# A nanobody against a YceI-like protein

The target is a lipid/polyisoprenoid-binding YceI-like domain-containing protein from Weeksellaceae.

Target sequence: MTKIYFLFLCFITFANAQDYKKDTIELHETILYDKSKFRLKRVGSDTKTKSILIGLTADINFSKDSLPKFTKEFAIPINAPKKEFTFQRINFNFSNSLKLDSILLKVDLTAMNNGKPAQSILEKPFEVVVKKEYQLNDVFSMDLRDLNIKYQDDFFIKVELLTEVEKPIYFSGALLAKCLYKTTDSDVWMKTPLGITPAINADILIKR

Starting nanobody, numbered sequentially along the chain: EVQLVESGGGLVQAGGSLRLSCVASGIGANLFFAAWYRQPPGNERDWVATIDALVILYADSVKGRFTVSRDNAKNTLYLQMNSLEPEDTATYYCWDDERKIWGQGTLVTVSS

Modelled complex:
Amino acid sequence: MTKIYFLFLCFITFANAQDYKKDTIELHETILYDKSKFRLKRVGSDTKTKSILIGLTADINFSKDSLPKFTKEFAIPINAPKKEFTFQRINFNFSNSLKLDSILLKVDLTAMNNGKPAQSILEKPFEVVVKKEYQLNDVFSMDLRDLNIKYQDDFFIKVELLTEVEKPIYFSGALLAKCLYKTTDSDVWMKTPLGITPAINADILIKR
Amino acid sequence: EVQLVESGGGLVQAGGSLRLSCVASGIGANLFFAAWYRQPPGNERDWVATIDALVILYADSVKGRFTVSRDNAKNTLYLQMNSLEPEDTATYYCWDDERKIWGQGTLVTVSS
């Protein structure tokens, strides 16, 4: 009786959200494609500057007497072709190597409506494990090639840190208009200062 | 009244590292909008780095070598200085941008 009970519980616990495991091991591969039929393009900022940094879970509380407010999530606007494309990769330009063994990111791709995130392209966000050994020159690349995700317009990349950390996680910052963030205490999208945006970008294949 | 006290300066050989601290004390003290400056001997005070809510900004002369961080629980601002060069020799000052006050400074000397 007890053995059957254990087996049943084990199978129940596997009904979880999408897990991005395999693709994090094959870091930074050259994307192969039929150049006669497709064009590869990187959309969004690819700066690796160390002079401008922007952080997840940065403390933004301006009052010592209240509970801390942290950056919970970024929504990064991406100008993209109005022609069908397939997502190949999302690249994350961190400011330096991770000091933790790993962090967990929630990553979503959404439609854009009136300069704000709208319906998810993915139906569900990804939960992505980033390990220090998965970084090459402080860049982590999330391989989407096997998922055949298609879109044809401007979109947002949304990124949230799910791991509790003592210090913020910083990315190289680019000067772009309209990057948005949320805090831990609000569902309102706010503009980043000077439109500074984490350098998180996508590689897309565009049909010729 | 809020006071800022820097520490961690000293003598170090080129290529070495130092970590500076700036502790804010007093009623209402915080370092949410803070900066590091430095004054080389016989020169004007130069901006090094700024930290605010979301963003850290570095001067080009220190990017990639210096790292600013903050511990809000301790009201402490840090400057981790790596790959030090003789040109980094200066008195380093903490700046509270909200209250417009300076720390006392801490001397860093980088020998060749």

All structures and binding effects here are predicted by computation, not measured in a laboratory.

## The CDR1 and CDR2 contacts

Q: The binder's Phe32, in CDR1, rests on target Asn61 and Phe62, and its Leu57, in CDR2, on target Ile52. Does F32N+L57V weaken or strengthen the predicted grip?

A: It strengthens it, and this becomes the best design so far. Asn32 still meets target Phe62, Val57 only grazes target Ser51 and Ile52, and binder Leu54 picks up target Ile54. That added hydrophobic contact may help, but neither mutation can be credited alone.

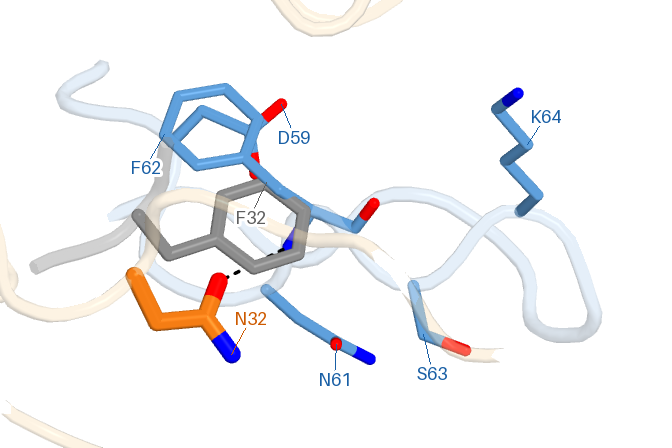
F32N near target Asn61 and Phe62, with the old side chain gray, the new one orange and target residues blue. The close-ups each come from a single predicted structure, whose polar contacts are dashed; the text goes by what most predictions agree on, which may be fewer bonds.

Q: Binder Ile56 and Tyr58 form backbone hydrogen bonds with target Leu53 and Ser51, respectively, while their side chains lie against target Tyr170 and Leu53. Would I56A+Y58D bind any differently in the model?

A: Yes, far more weakly, with no reliable bound structure. Alanine and aspartate can make the same backbone bonds, so the likely trouble is lost hydrophobic cover or a charge beside a leucine.

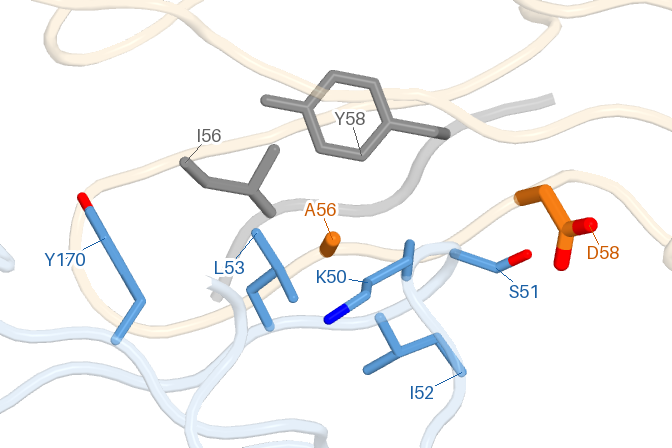
I56A+Y58D near target Ser51, Leu53 and Tyr170.

Q: Binder Leu54 hydrogen-bonds to the backbone of target Gly55 and nestles among target Ile54, Thr71, Phe74, Tyr181, Thr192 and Pro193. Binder Asn32 meets target Phe62, Ile56 meets Leu53 and Tyr170, and Val57 brushes Ser51 and Ile52. Compared with the best design so far, does N32S+L54V+I56V+V57L improve predicted binding?

A: No, it declines steeply, and the model cannot place the binder with confidence. The shorter valines may underfill their sites, though four simultaneous mutations leave the cause open.

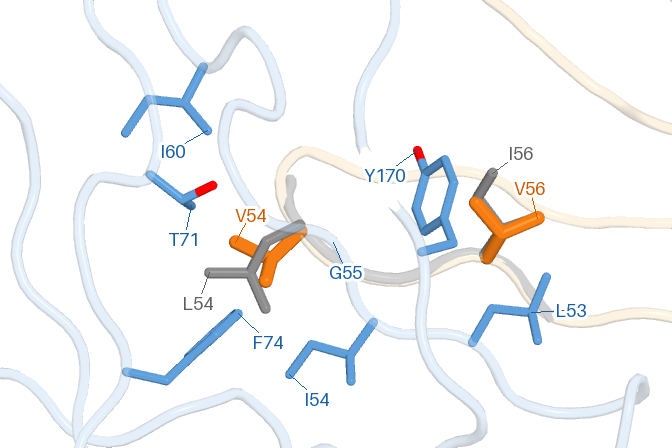
L54V+I56V near target Ile54, Phe74 and Tyr170.

Q: Binder Ala53 touches target Ile60, and Val57 skims target Ser51 and Ile52. What verdict would you give A53L+V57L?

A: Favourable; predicted binding goes up, and both mutations are carried forward. The restored Leu57 sits against target Ile52 again, plausibly thanks to its longer reach. However, binder Leu53 finds no lasting contact and Leu54 loses target Thr192, so the contacts explain little of the gain.

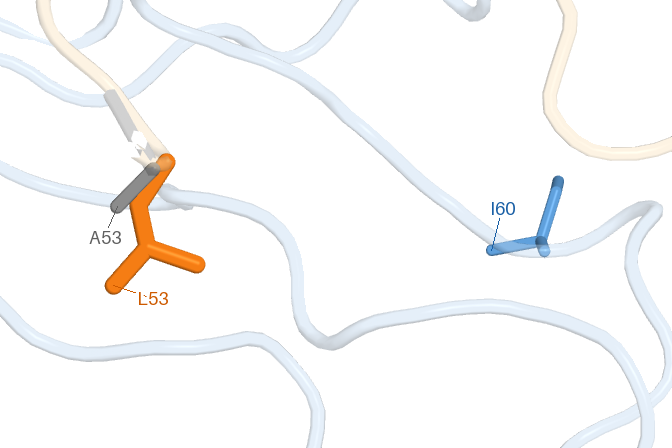
A53L beside target Ile60.

## Along the CDR2 strand

Q: Binder Leu54 occupies the pocket lined by target Ile54, Thr71, Phe74, Tyr181 and Pro193, and Leu57 covers target Ile52. Is L54I+L57S a predicted gain, loss or neutral change?

A: A large loss, with no trustworthy pose. Isoleucine branches closer to the backbone and may fit the pocket poorly, while serine gives up hydrophobic surface. Either could be responsible.

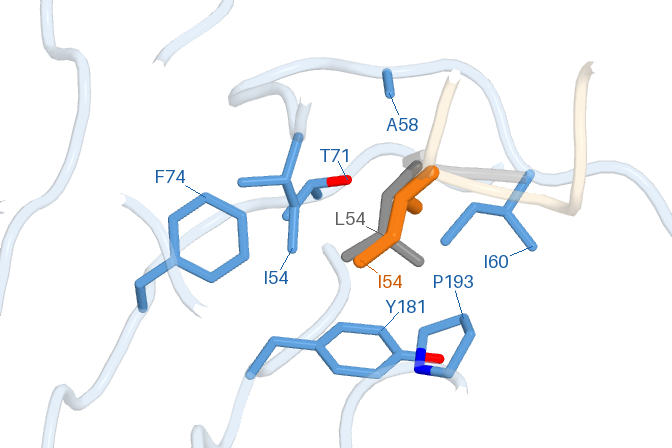
L54I among target Ile54, Thr71, Phe74 and Tyr181.

Q: Binder Ile51 has no consistent target contact, while Val55 lies against target Ile54, Pro193 and Ile196. What's the verdict on I51V+V55T?

A: Unfavourable, with much weaker predicted binding and an uncertain complex. Threonine resembles valine in shape but brings a hydroxyl to a nonpolar patch, which is probably costly. An indirect effect of Val51 remains possible.

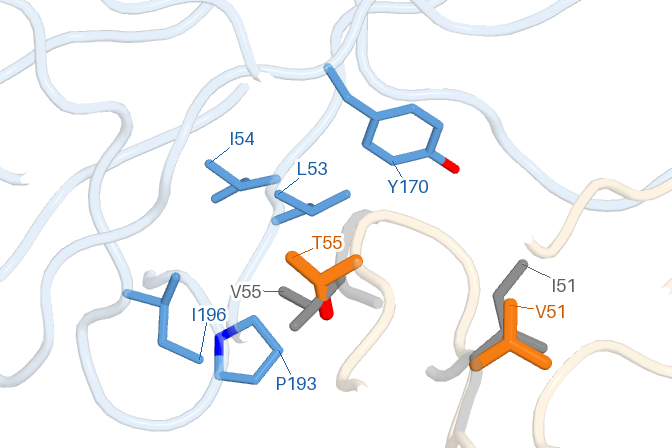
I51V+V55T laid onto the earlier design's pose, near target Ile54, Pro193 and Ile196.

Q: Binder Asn32 and Phe33 now make no regular contact with the target. Leu54 sits in its pocket, and Ile56 meets target Leu53 and Tyr170. Does N32Y+F33Y+L54F+I56L weaken or strengthen the modelled grip?

A: It weakens it, so the best design so far stands. Neither tyrosine settles on the target. Phe54 gains target Thr192 but loses Thr71, and Leu56 adds side-chain contact with target Leu53. These mixed changes do not identify the cause.

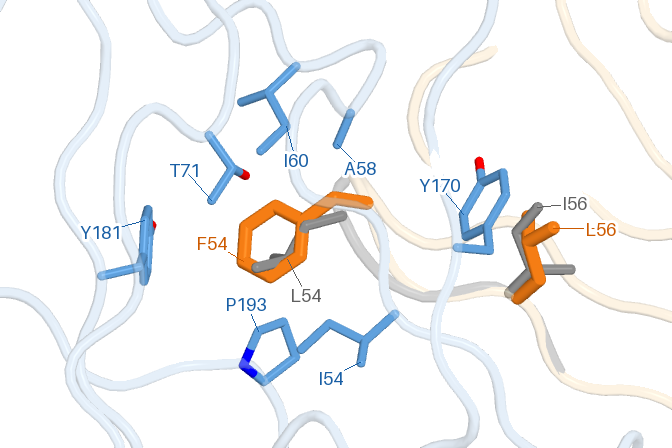
L54F+I56L near target Thr71, Tyr170 and Tyr181.

Q: Binder Ile56 and Tyr58 still pair with the target backbone and cover target Tyr170 and Leu53. Would I56Y+Y58S change predicted binding?

A: Yes, it becomes far weaker, and no dependable pose emerges. Moving the ring along the strand may crowd target Tyr170 while leaving target Leu53 exposed.

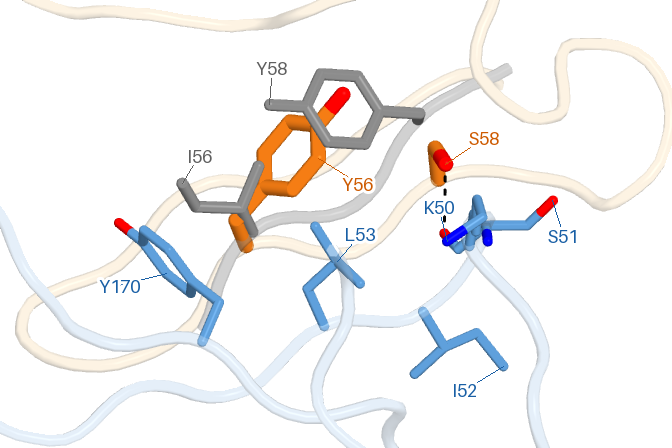
I56Y+Y58S near target Ser51, Leu53 and Tyr170.

Q: Binder Leu54 lies in the pocket by target Phe74 and Tyr181, and Tyr58 meets target Ser51 and Leu53. Compared with the best design so far, does L54Y+Y58R improve predicted binding?

A: No, it falls sharply, and the binder's placement is uncertain. A hydroxyl may be hard to bury in the pocket, and arginine puts a positive charge near target Lys50. The two effects cannot be separated.

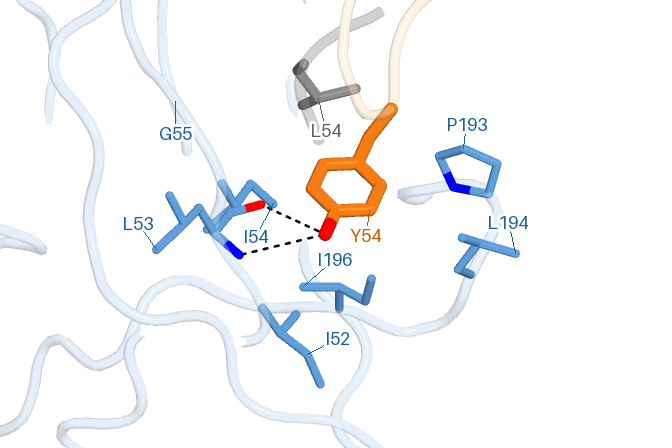
L54Y near target Ile54, Gly55 and Pro193.

Q: Binder Leu57 rests on target Ile52, and Tyr58 on target Leu53 while bonding to Ser51. What verdict would you give L57M+Y58W?

A: Strongly unfavourable; predicted binding drops, with no convincing complex. Both replacements are hydrophobic, so shape may matter too: methionine is more flexible than leucine, and tryptophan is bulkier than tyrosine.

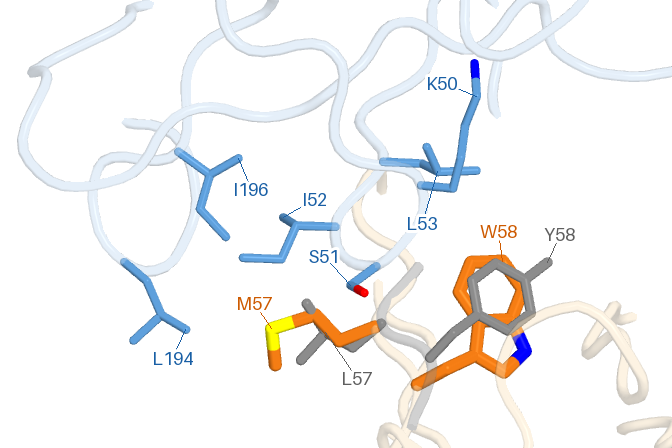
L57M+Y58W near target Ser51, Ile52 and Leu53.

## The pocket and its neighbours

Q: Binder Leu54 touches target Ile54, Thr71, Phe74, Tyr181 and Pro193, and bonds to Gly55. Is L54F alone a predicted gain, loss or neutral change?

A: A large loss, without a reliable pose. The rigid ring seems not to suit this version of the binder. Phe54 did reach the pocket in the earlier four-mutation design, so its fit probably depends on other binder residues.

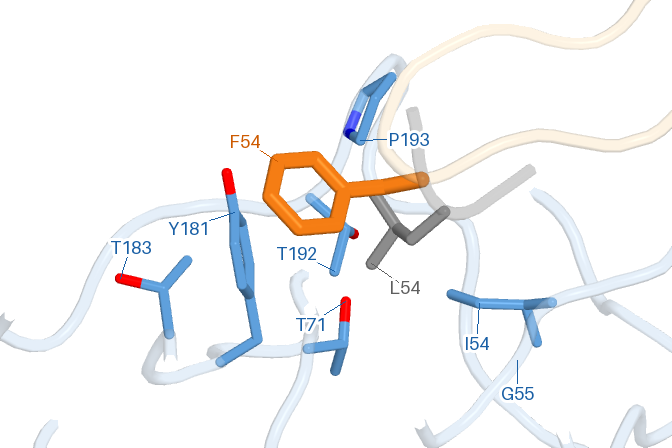
L54F laid onto the earlier design's pose, near target Ile54, Thr71 and Tyr181.

Q: Binder Ile56 bonds to the backbone of target Leu53 and leans on target Tyr170. What's the verdict on I56L alone?

A: Favourable: predicted binding improves, and this is now the best design so far. Leu56 keeps those contacts and also presses against target Leu53. Branching one carbon farther from the backbone probably lets it cover both residues. This gain belongs to a single mutation, one that earlier appeared in a weaker combination.

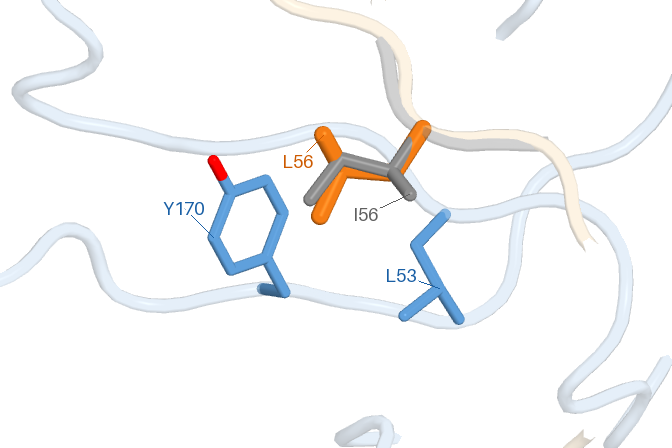
I56L beside target Leu53 and Tyr170.

Q: Binder Asn30 grazes target Phe62, Ala34 has no stable target contact, Asp52 lies against target Pro193, and Leu54 occupies the pocket. Does N30G+A34V+D52V+L54F weaken or strengthen the predicted grip?

A: It strengthens it, and all four mutations are kept. Phe54 retains leucine's contacts and adds target Ile60 and Thr192. Val52 offers target Pro193 a nonpolar partner in place of a charge. Gly30 brushes target Asn61, Phe62 and Ser63, Val34 makes no steady contact, and binder Asn72 loses its hydrogen bond to target Asp59. Since L54F alone fared badly, the accompanying mutations or the inherited Leu56 may help the ring fit.

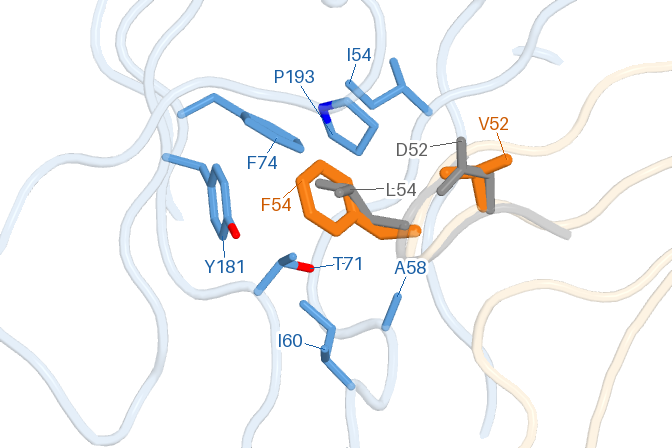
D52V+L54F near target Ile60, Phe74, Tyr181 and Pro193.

Q: Binder Phe54 now contacts target Ile54, Ile60, Thr71, Phe74, Tyr181, Thr192 and Pro193, and bonds to Gly55. Would F54M bind any differently in the model?

A: Yes, far more weakly, and the pose becomes unreliable. In this version of the binder, a slender, flexible side chain probably cannot replace the ring's broad surface.

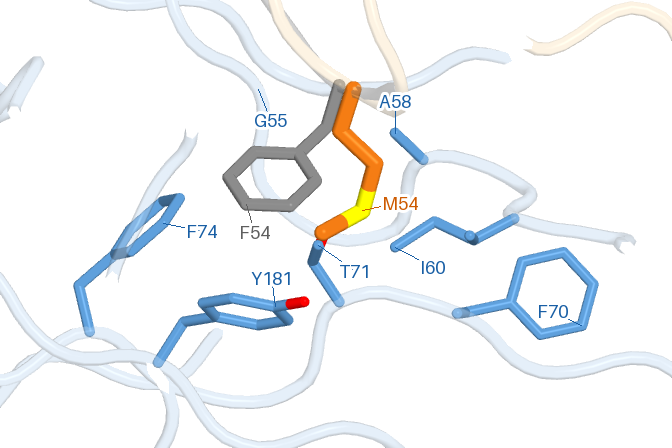
F54M laid onto the earlier design's pose, near target Ile60, Phe74 and Tyr181.

Q: Binder Gly28, in CDR1, lightly touches target Ser63 and Lys64, and Phe54 fills the pocket. Compared with the best design so far, does G28P+F54L improve predicted binding?

A: No, it declines greatly, with no well-defined complex. Leucine served earlier designs, so either the changed surroundings now favour phenylalanine or proline restricts a loop that needs glycine's freedom.

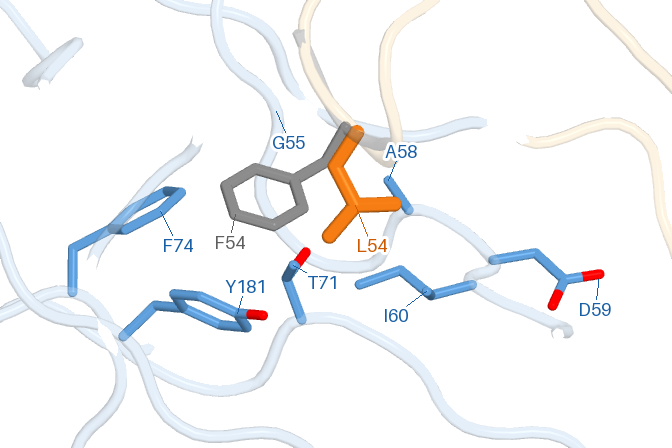
F54L laid onto the earlier design's pose, near target Ile60, Thr71 and Phe74.

## What this target wants

The best design overall carries N30G+F32N+A34V+D52V+A53L+L54F+I56L and is predicted to bind far better than the starting nanobody, with a confidently modelled interface.

Its sequence: EVQLVESGGGLVQAGGSLRLSCVASGIGAGLNFVAWYRQPPGNERDWVATIVLFVLLYADSVKGRFTVSRDNAKNTLYLQMNSLEPEDTATYYCWDDERKIWGQGTLVTVSS

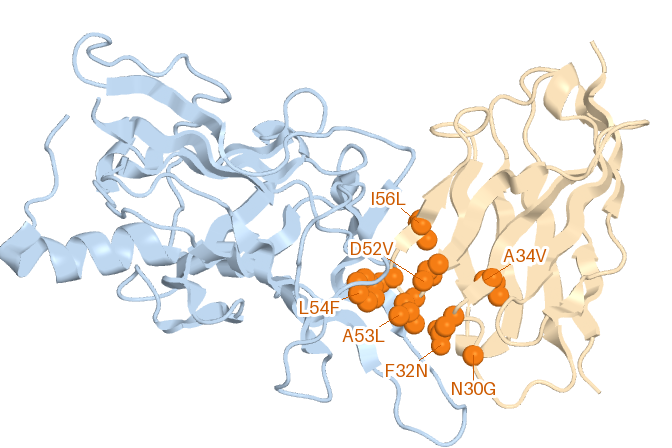
The whole final complex, with the target pale blue, the binder pale orange and side chains that differ from the start as orange spheres.

The predictions favour a CDR2 that pairs with the target's strand, with binder residues 54, 56 and 58 bonding to the backbone of target Gly55, Leu53 and Ser51. Binder position 54 needs a hydrophobic side chain for the pocket around target Phe74 and Tyr181: leucine in the earlier designs, or phenylalanine with suitable companions. At binder position 56, leucine beats isoleucine and covers target Leu53 and Tyr170.

The modelled interface also favours keeping binder Val55 against target Ile54, Pro193 and Ile196, Leu57 against Ile52, and Tyr58 against Ser51 and Leu53. In the final model, binder Val52 and Leu53 meet target Pro193, and the latter also reaches Phe62. Hydrogen bonds complete the interface, from binder Asn32, Asp60 and Arg70 to target Asn61, Ser51 and Asp59, respectively.

The predictions argue against replacing binder Tyr58, introducing polar side chains at 55 or 57, shrinking 56, or putting valine, isoleucine, tyrosine or methionine at 54. Most of these warnings come from combined mutations, so they are less certain for any single position.